Target: 5-oxoprolinase subunit PxpA from Paenibacillus.

Target sequence: MGARNGKIGEWTLLRIDLNCDMGEAFGAYRLGRDAELLDYVSSASIACGFHAGDPATMRSTVQLCLRKGVAIGAHPGLPDLQGFGRREMAITPAEAYELTLYQLGALQAFVHAEGGRLQHVKPHGALYHMAAKRHDLAAAIAAATLSVSAELTLFGPPGSELL

Starting minibinder: DDDVVIDEDGNVPAYRIDLSLDEDDGGRLKVEASPVRYKNPENVKGVKPFTPERLAELVDKLQALADDPDATFDDLLAVLEEFSN

Predicted complex (target, then binder):
């Protein structure tokens, strides 16, 4: 078995999905720099209105991603705007299911209205980290994801319960 | 290369690199890399093929930016441009 030089056989190439958070106050990048970043990434995780984002921002971010050929994922967070969803909250698996499903549904509506399709779900902040350590929350988020579409991929930290 | 490799379960294996900002650390870049398997071939349209060596180089450069408190958004764009071909 010999790989040829130059364009090597498919088994030696890796597909890379470069993902970024979008539709939030992404620090100093918010002021028009989203479009610059979107020229280089292959997917974006769009805030769904709880930790950041709002209907106008969600709509315009979806439109921009579709225009640039960037795959779209939902970025659901805890209902903690002031803490940017980064403060742990005591929530039940039922609440994790409900808040995830609600936010996915909201973003899905904008994506569907623009003729696109959701690729993934990446929980934000404390929700991401809590679910990475707690199987019951991870299972609830996965169930909400599946309720929206069986084709969605749920992102999680390496070695986590979300995976 | 338009070839999408599909595994025996019908999924498309890929490697995900997440870029985010840590607002608690002044908007510092955070990088997380993980294997991923996409369930729909349409979900990898923008995903580019890399050799393992080129992937390692990209990850190393992104991590160096994450470790550098003086790194800027323009520094990030320069790294991404280098690997965009």
């Amino acid at each position: 078995m010999g790989a040829r030089n130059g364009k090597i056989g498919e088994w030696t190439l890796l597909r890379i999905d470069l993902n970024c958070d979008m539709g939030e106050a992404f620090g100093a990048y918010r002021l028009g720099r989203d479009a610059e970043l979107l020229d280089y990434v292959s997917s974006a995780s769009i805030a769904c209105g709880f930790h950041a984002g709002d209907p106008a921002t969600m709509r315009s971010t979806v439109q921009l991603c579709l225009r640039k050929g960037v795959a779209i994922g939902a970025h659901p967070g805890l209902p903690d705007l002031q803490g940017f969803g980064r403060r742990e909250m005591a929530i039940t698996p039922a609440e994790a299911y409900e808040l995830t499903l609600y936010q996915l549904g909201a973003l899905q509506a904008f994506v569907h209205a623009e003729g696109g399709r959701l690729q993934h779900v990446k929980p934000h902040g404390a929700l991401y980290h809590m679910a990475a350590k707690r199987h019951d929350l991870a299972a609830a988020i996965a169930a909400a994801t599946l309720s929206v579409s069986a084709e969605l991929t749920l992102f999680g930290p390496p070695g986590s319960e979300l995976l | 290369d338009d070839d999408v490799v599909i595994d025996e379960d019908g999924n498309v294996p890929a490697y995900r690199i997440d870029l985010s900002l840590d607002e608690d650390d002044g908007g510092r870049l955070k990088v997380e890399a993980s294997p991923v398997r996409y369930k729909n071939p349409e979900n990898v349209k923008g995903v580019k093929p890399f050799t393992p060596e080129r992937l390692a180089e990209l990850v190393d450069k992104l991590q160096a930016l994450a470790d550098d408190p003086d790194a800027t958004f323009d520094d990030l764009l320069a790294v991404l441009e280098e690997f965009s071909n």

All structures and binding effects described here are computed predictions, not measurements.

## Mutant 1

True or false: P13V+F50M would boost the binder's predicted affinity.

Result: False; predicted affinity stays level, and the starting design remains the incumbent, the best so far. Binder position 13 only grazes target R15 as either proline or valine. In a binder loop, M50 keeps the phenylalanine's backbone hydrogen bond to target L14 and its contact with target I16.

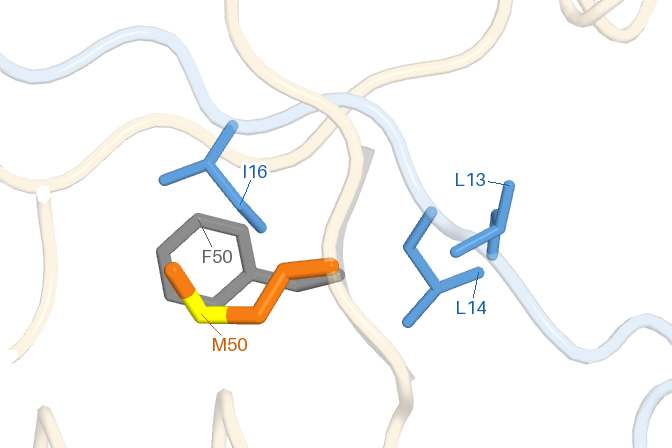
F50M beside target L13, L14 and I16, with the old side chain gray, the new one orange and target residues blue. The close-ups each come from a single predicted structure, whose polar contacts are dashed; a bond that most other predictions lack is treated as absent in the text.

## Mutant 2

For Y15F+E42F, which way does predicted binding move, if at all?

Result: Neither way; the incumbent stays. Position 15, in the binder's first strand, pairs with target R15 and D17 through its backbone, which needs no tyrosine hydroxyl. The loop residue F42 reaches target R117, where glutamate made no lasting contact, without evident benefit.

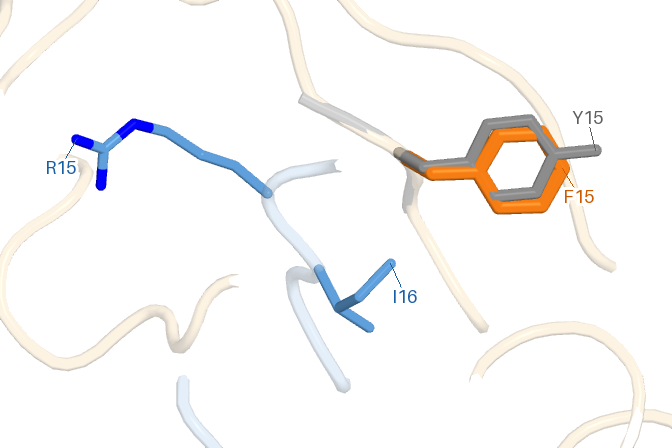
Y15F with target R15 and I16.

## Mutant 3

What happens to predicted affinity when D3R+D22L is introduced?

Result: It holds steady, and neither substitution is kept. Binder loop position 3 retains its backbone hydrogen bond to target R15 despite the charge reversal. L22 gives up the aspartate's salt bridge to target R86, suggesting that this bridge is dispensable or offset by new contacts elsewhere.

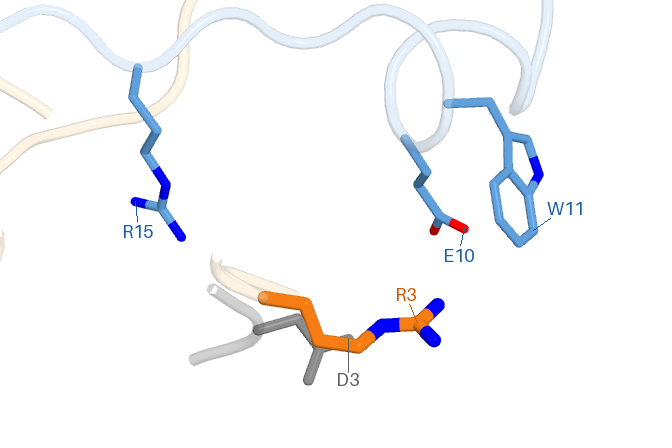
D3R near target E10, W11 and R15.

## Mutant 4

True or false: I17V+Y38R would raise predicted affinity.

Result: False; predicted affinity goes down, and the incumbent stands. V17 keeps the binder's strand pairing and its contact with target L18 but loses target I16. In the second strand, Y38 hydrogen-bonds to target D17 and lies against target Q119, T153 and F155; arginine holds none of these, and the binder shifts. Losing the ring is the likelier cause, though neither substitution is tested alone.

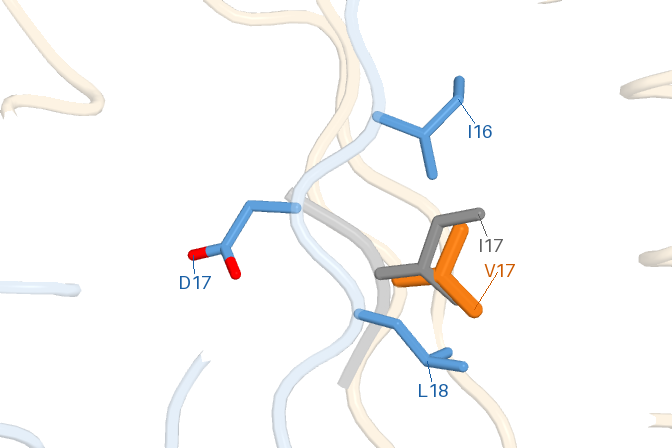
I17V with target I16, D17 and L18.

## Mutant 5

In which direction, if any, does P52L+L80V move predicted binding?

Result: There is no clear change, so the incumbent stays. In the binder's first helix, L52 touches target L14 as proline does. In the second, V80 keeps target Y40 and adds L18, while binder E81 loses its hydrogen bond to Y40. Both sites appear to tolerate another nonpolar side chain.

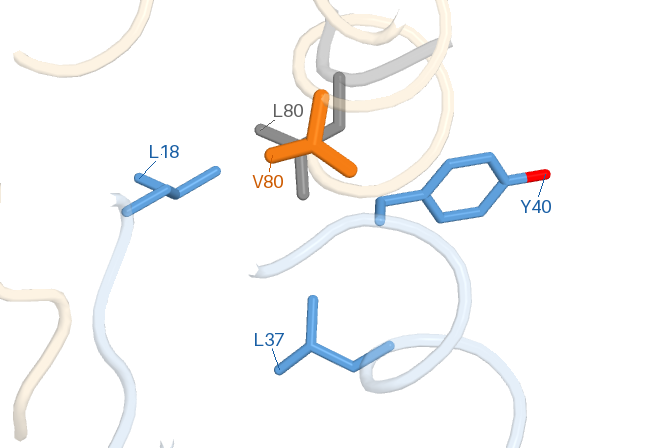
L80V among target L18, L37 and Y40.

## Mutant 6

What does D2L+Y15W do to predicted affinity?

Result: It holds steady, and the incumbent is retained. Binder position 2 goes from brushing target R15 to making no lasting contact. W15 preserves the strand pairing and adds contact with target L14. Three different aromatics now fare alike here, suggesting that the backbone does most of the work.

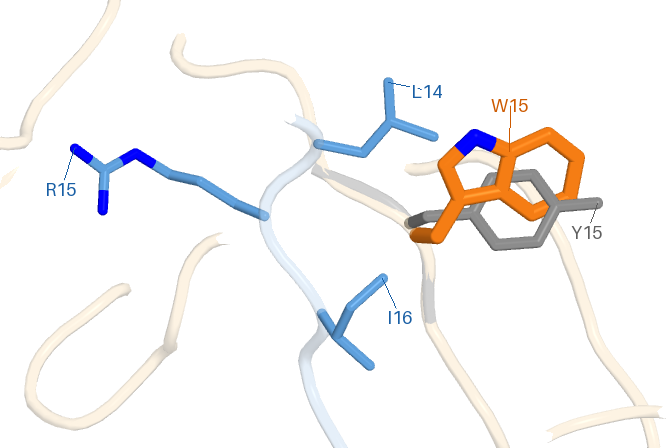
Y15W beside target L14, R15 and I16.

## Mutant 7

True or false: R16Q would strengthen predicted binding.

Result: False; predicted binding weakens, and arginine stays. From the binder's first strand, R16 lies against target F155 and hydrogen-bonds to the backbone of target G156. The shorter glutamine keeps F155 and touches target N19 but loses that bond. Binder D18 also ends up near the like-charged target D21. Arginine's reach and positive charge both probably matter here.

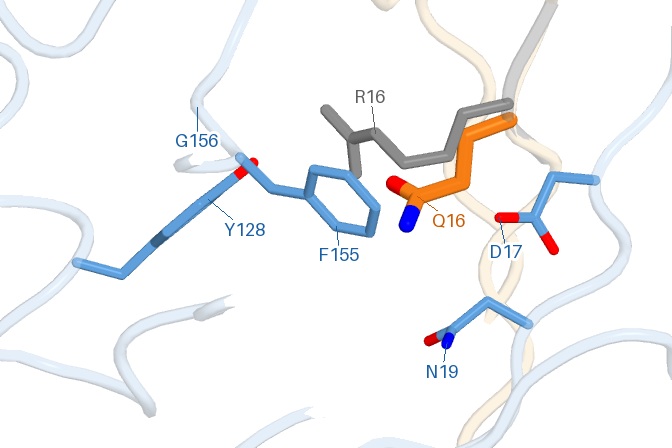
R16Q with target D17, N19, Y128, F155 and G156.

## Mutant 8

For I17F+L55E, what is the direction of any change in predicted binding?

Result: Downward; the incumbent stands. Binder F17 keeps isoleucine's contacts and adds target M1. In the first helix, E55 still touches target I16 and forms a salt bridge with target R4. However, binder L19 loses target L18, and binder F50 loses its backbone bond to target L14. Extra bulk, a charge beside nonpolar I16, or both may disturb the fit.

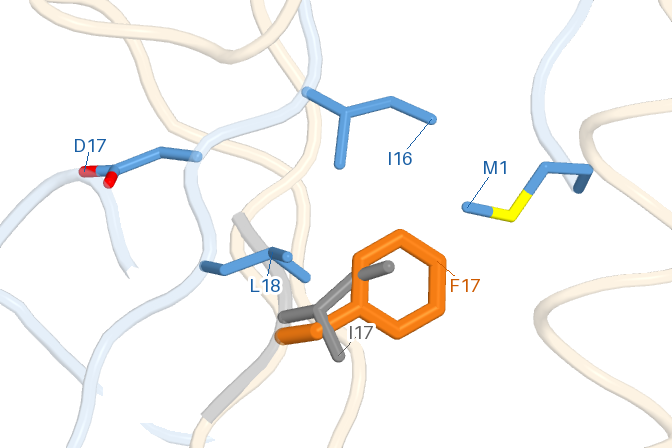
F17 from I17F with target M1, I16, D17 and L18.

## Mutant 9

What happens to predicted affinity with F50M alone?

Result: It holds steady, so F50 is retained. Methionine again preserves the backbone bond to target L14 and the contact with target I16. A flexible nonpolar chain seems to serve as well as a ring.

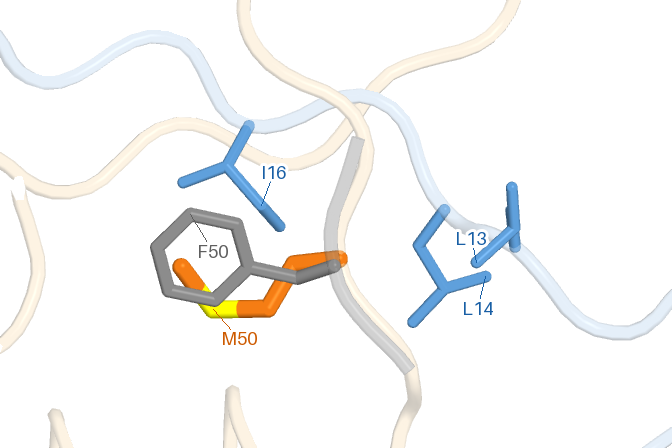
F50M next to target L13, L14 and I16.

## Mutant 10

True or false: L55I would boost predicted affinity.

Result: False; predicted affinity stays level, and the incumbent is unchanged. Isoleucine keeps this helix position against target I16 and also reaches target L14. Binder D1 gains a salt bridge to target R15, but the additions bring no clear advantage.

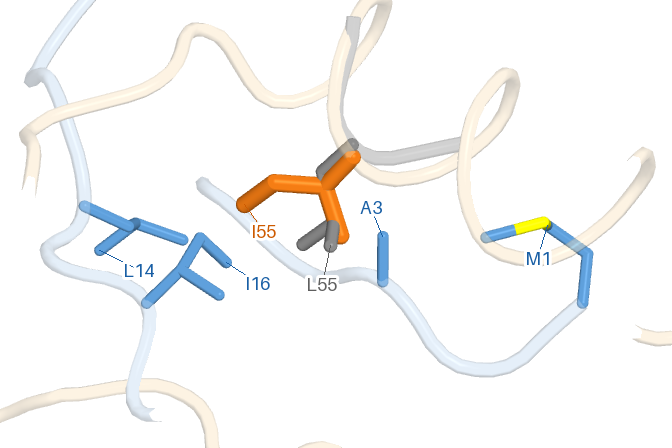
L55I with target M1, A3, L14 and I16.

## Mutant 11

Which way, if either, does predicted binding go with L21D+E32Y?

Result: Downward; both substitutions are dropped. Binder L21 rests against target F26 and Y29, and aspartate trades these nonpolar contacts for a hydrogen bond to the backbone of target A28. The strand pairing between binder L19 and target D21 breaks. In the second strand, Y32 keeps target P158 but loses glutamate's contacts with target Y128 and P157. Either substitution could be responsible.

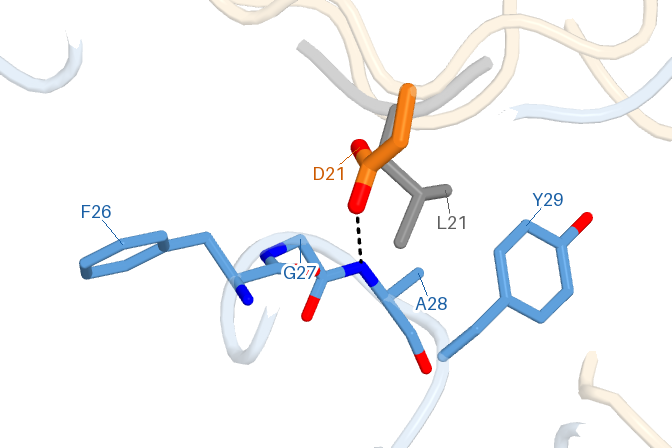
L21D near target F26, G27, A28 and Y29.

## Mutant 12

What happens to predicted affinity when the binder receives P13V+S34G?

Result: It rises, and this mutant becomes the incumbent. Binder V13 now meets target W11, where proline only grazed R15. In the second strand, S34 presses against target P158, whereas glycine merely brushes P158 and G159. The binder repositions, gaining contacts near its N-terminus while its E32 lets go of target Y128. P13V brought no gain in mutant 1, so the room freed by glycine may be what helps, but the two could act together.

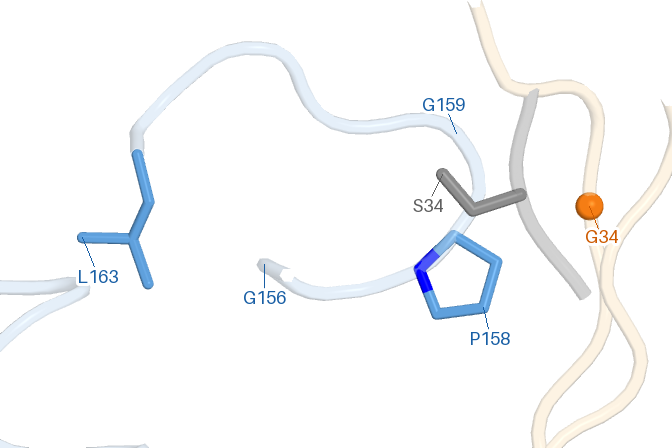
S34G with target G156, P158, G159 and L163.

## Mutant 13

True or false: adding L21F+L55I would increase predicted affinity.

Result: True; predicted affinity goes up, and both substitutions join the incumbent. In the repositioned binder, L21 touches target R30. Phenylalanine instead reaches the nonpolar target L37 and makes a backbone hydrogen bond to target R86. I55 again adds target L14. Since L55I alone was neutral in the starting design, F21 is the likelier contributor, though it is not isolated.

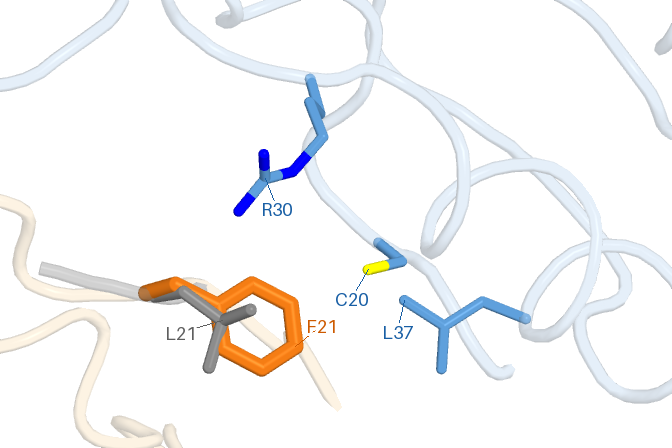
L21F among target C20, R30 and L37.

## Mutant 14

For A14W+R16M, indicate the direction of any change in predicted binding.

Result: Downward; the incumbent stays. Binder W14 covers target R15 and D17, which alanine hardly reaches. M16 keeps target N19, F155 and P158 but loses arginine's contact with D17 and its bond to G156. The binder shifts, and its D18 again nears target D21. The echo of R16Q points to the missing arginine, although tryptophan's bulk may contribute.

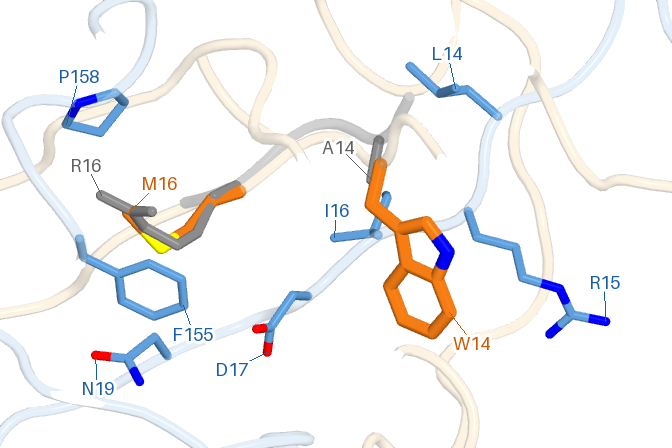
R16M and A14W with target L14, R15, I16, D17, N19, F155 and P158.

## Mutant 15

What effect does F21Y+G34H have on predicted affinity?

Result: Affinity is predicted to fall, and the incumbent stands. Binder Y21 leaves target L37 for R30 and loses the backbone bond to R86. H34 puts a side chain back against target P158. The binder moves, and its R16 loses target D17, G156 and P158. A hydroxyl may suit the L37 surface poorly, or histidine may crowd the P158 loop.

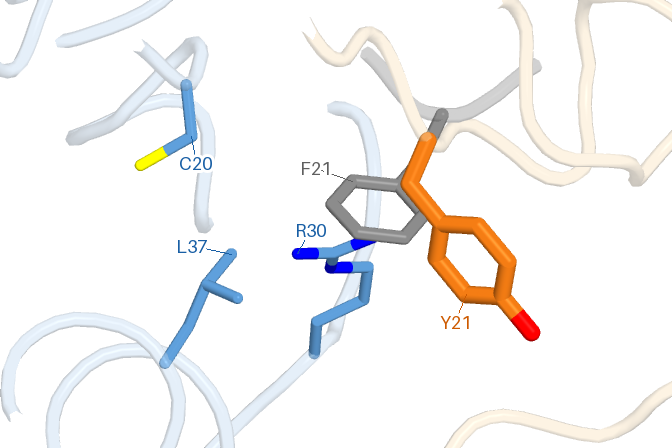
F21Y with target C20, R30 and L37.

## Mutant 16

True or false: V47F would boost predicted affinity.

Result: True; predicted affinity goes up, and F47 enters the incumbent. This binder loop position keeps its backbone hydrogen bond to target R15 and its contacts with R15 and I16, while the ring extends to target D17 and S42. As the only substitution, it earns the credit, probably by covering surface that valine leaves open.

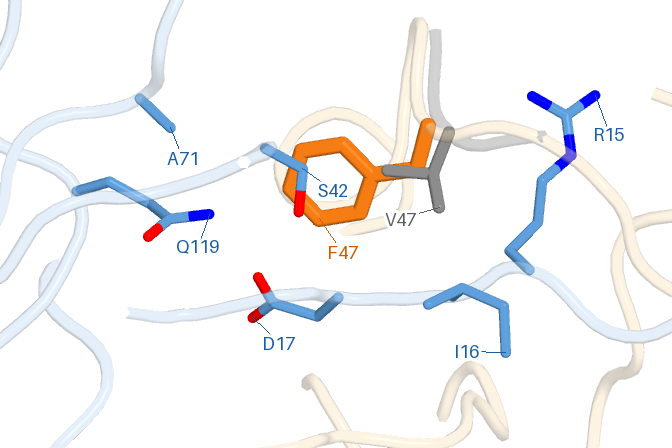
V47F among target R15, I16, D17, S42, A71 and Q119.

## What this target wants

The best design carries P13V+L21F+S34G+V47F+L55I and is predicted to bind far better than the start.

Final sequence: DDDVVIDEDGNVVAYRIDLSFDEDDGGRLKVEAGPVRYKNPENVKGFKPFTPERIAELVDKLQALADDPDATFDDLLAVLEEFSN

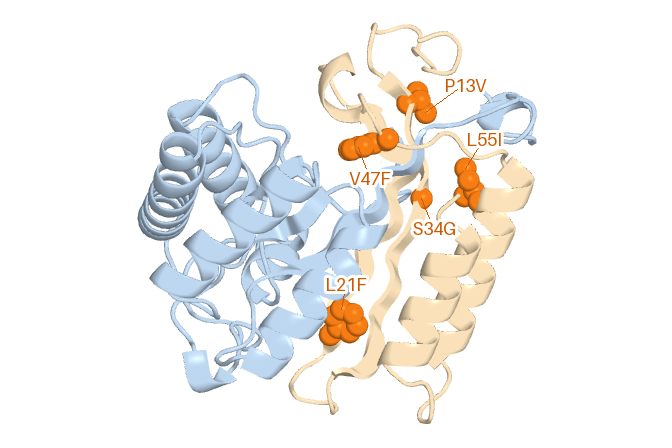
The final complex, with the target pale blue, the binder pale orange and side chains that differ from the start as orange spheres.

The predictions favor a binder strand whose positions 15, 17 and 19 pair through the backbone with target R15, D17, N19 and D21. Arginine at binder position 16, reaching target G156, and phenylalanine at 47, covering target R15 to D17 and S42, have the most direct support.

Evidence from paired substitutions favors isoleucine at binder 17 against target L18, tyrosine at 38 against target D17 and F155, phenylalanine at 21 against target L37, and glycine at 34 beside target P158. Nonpolar residues at binder 50 and 55 suit target L14 and I16, and those at 77 and 80 lie along target Y40.

The predictions argue against replacing binder R16 and, less directly, against losing Y38, placing polar groups at 21 or charge at 55, and adding bulk at 34. Extra contacts or salt bridges do not by themselves ensure better predicted binding.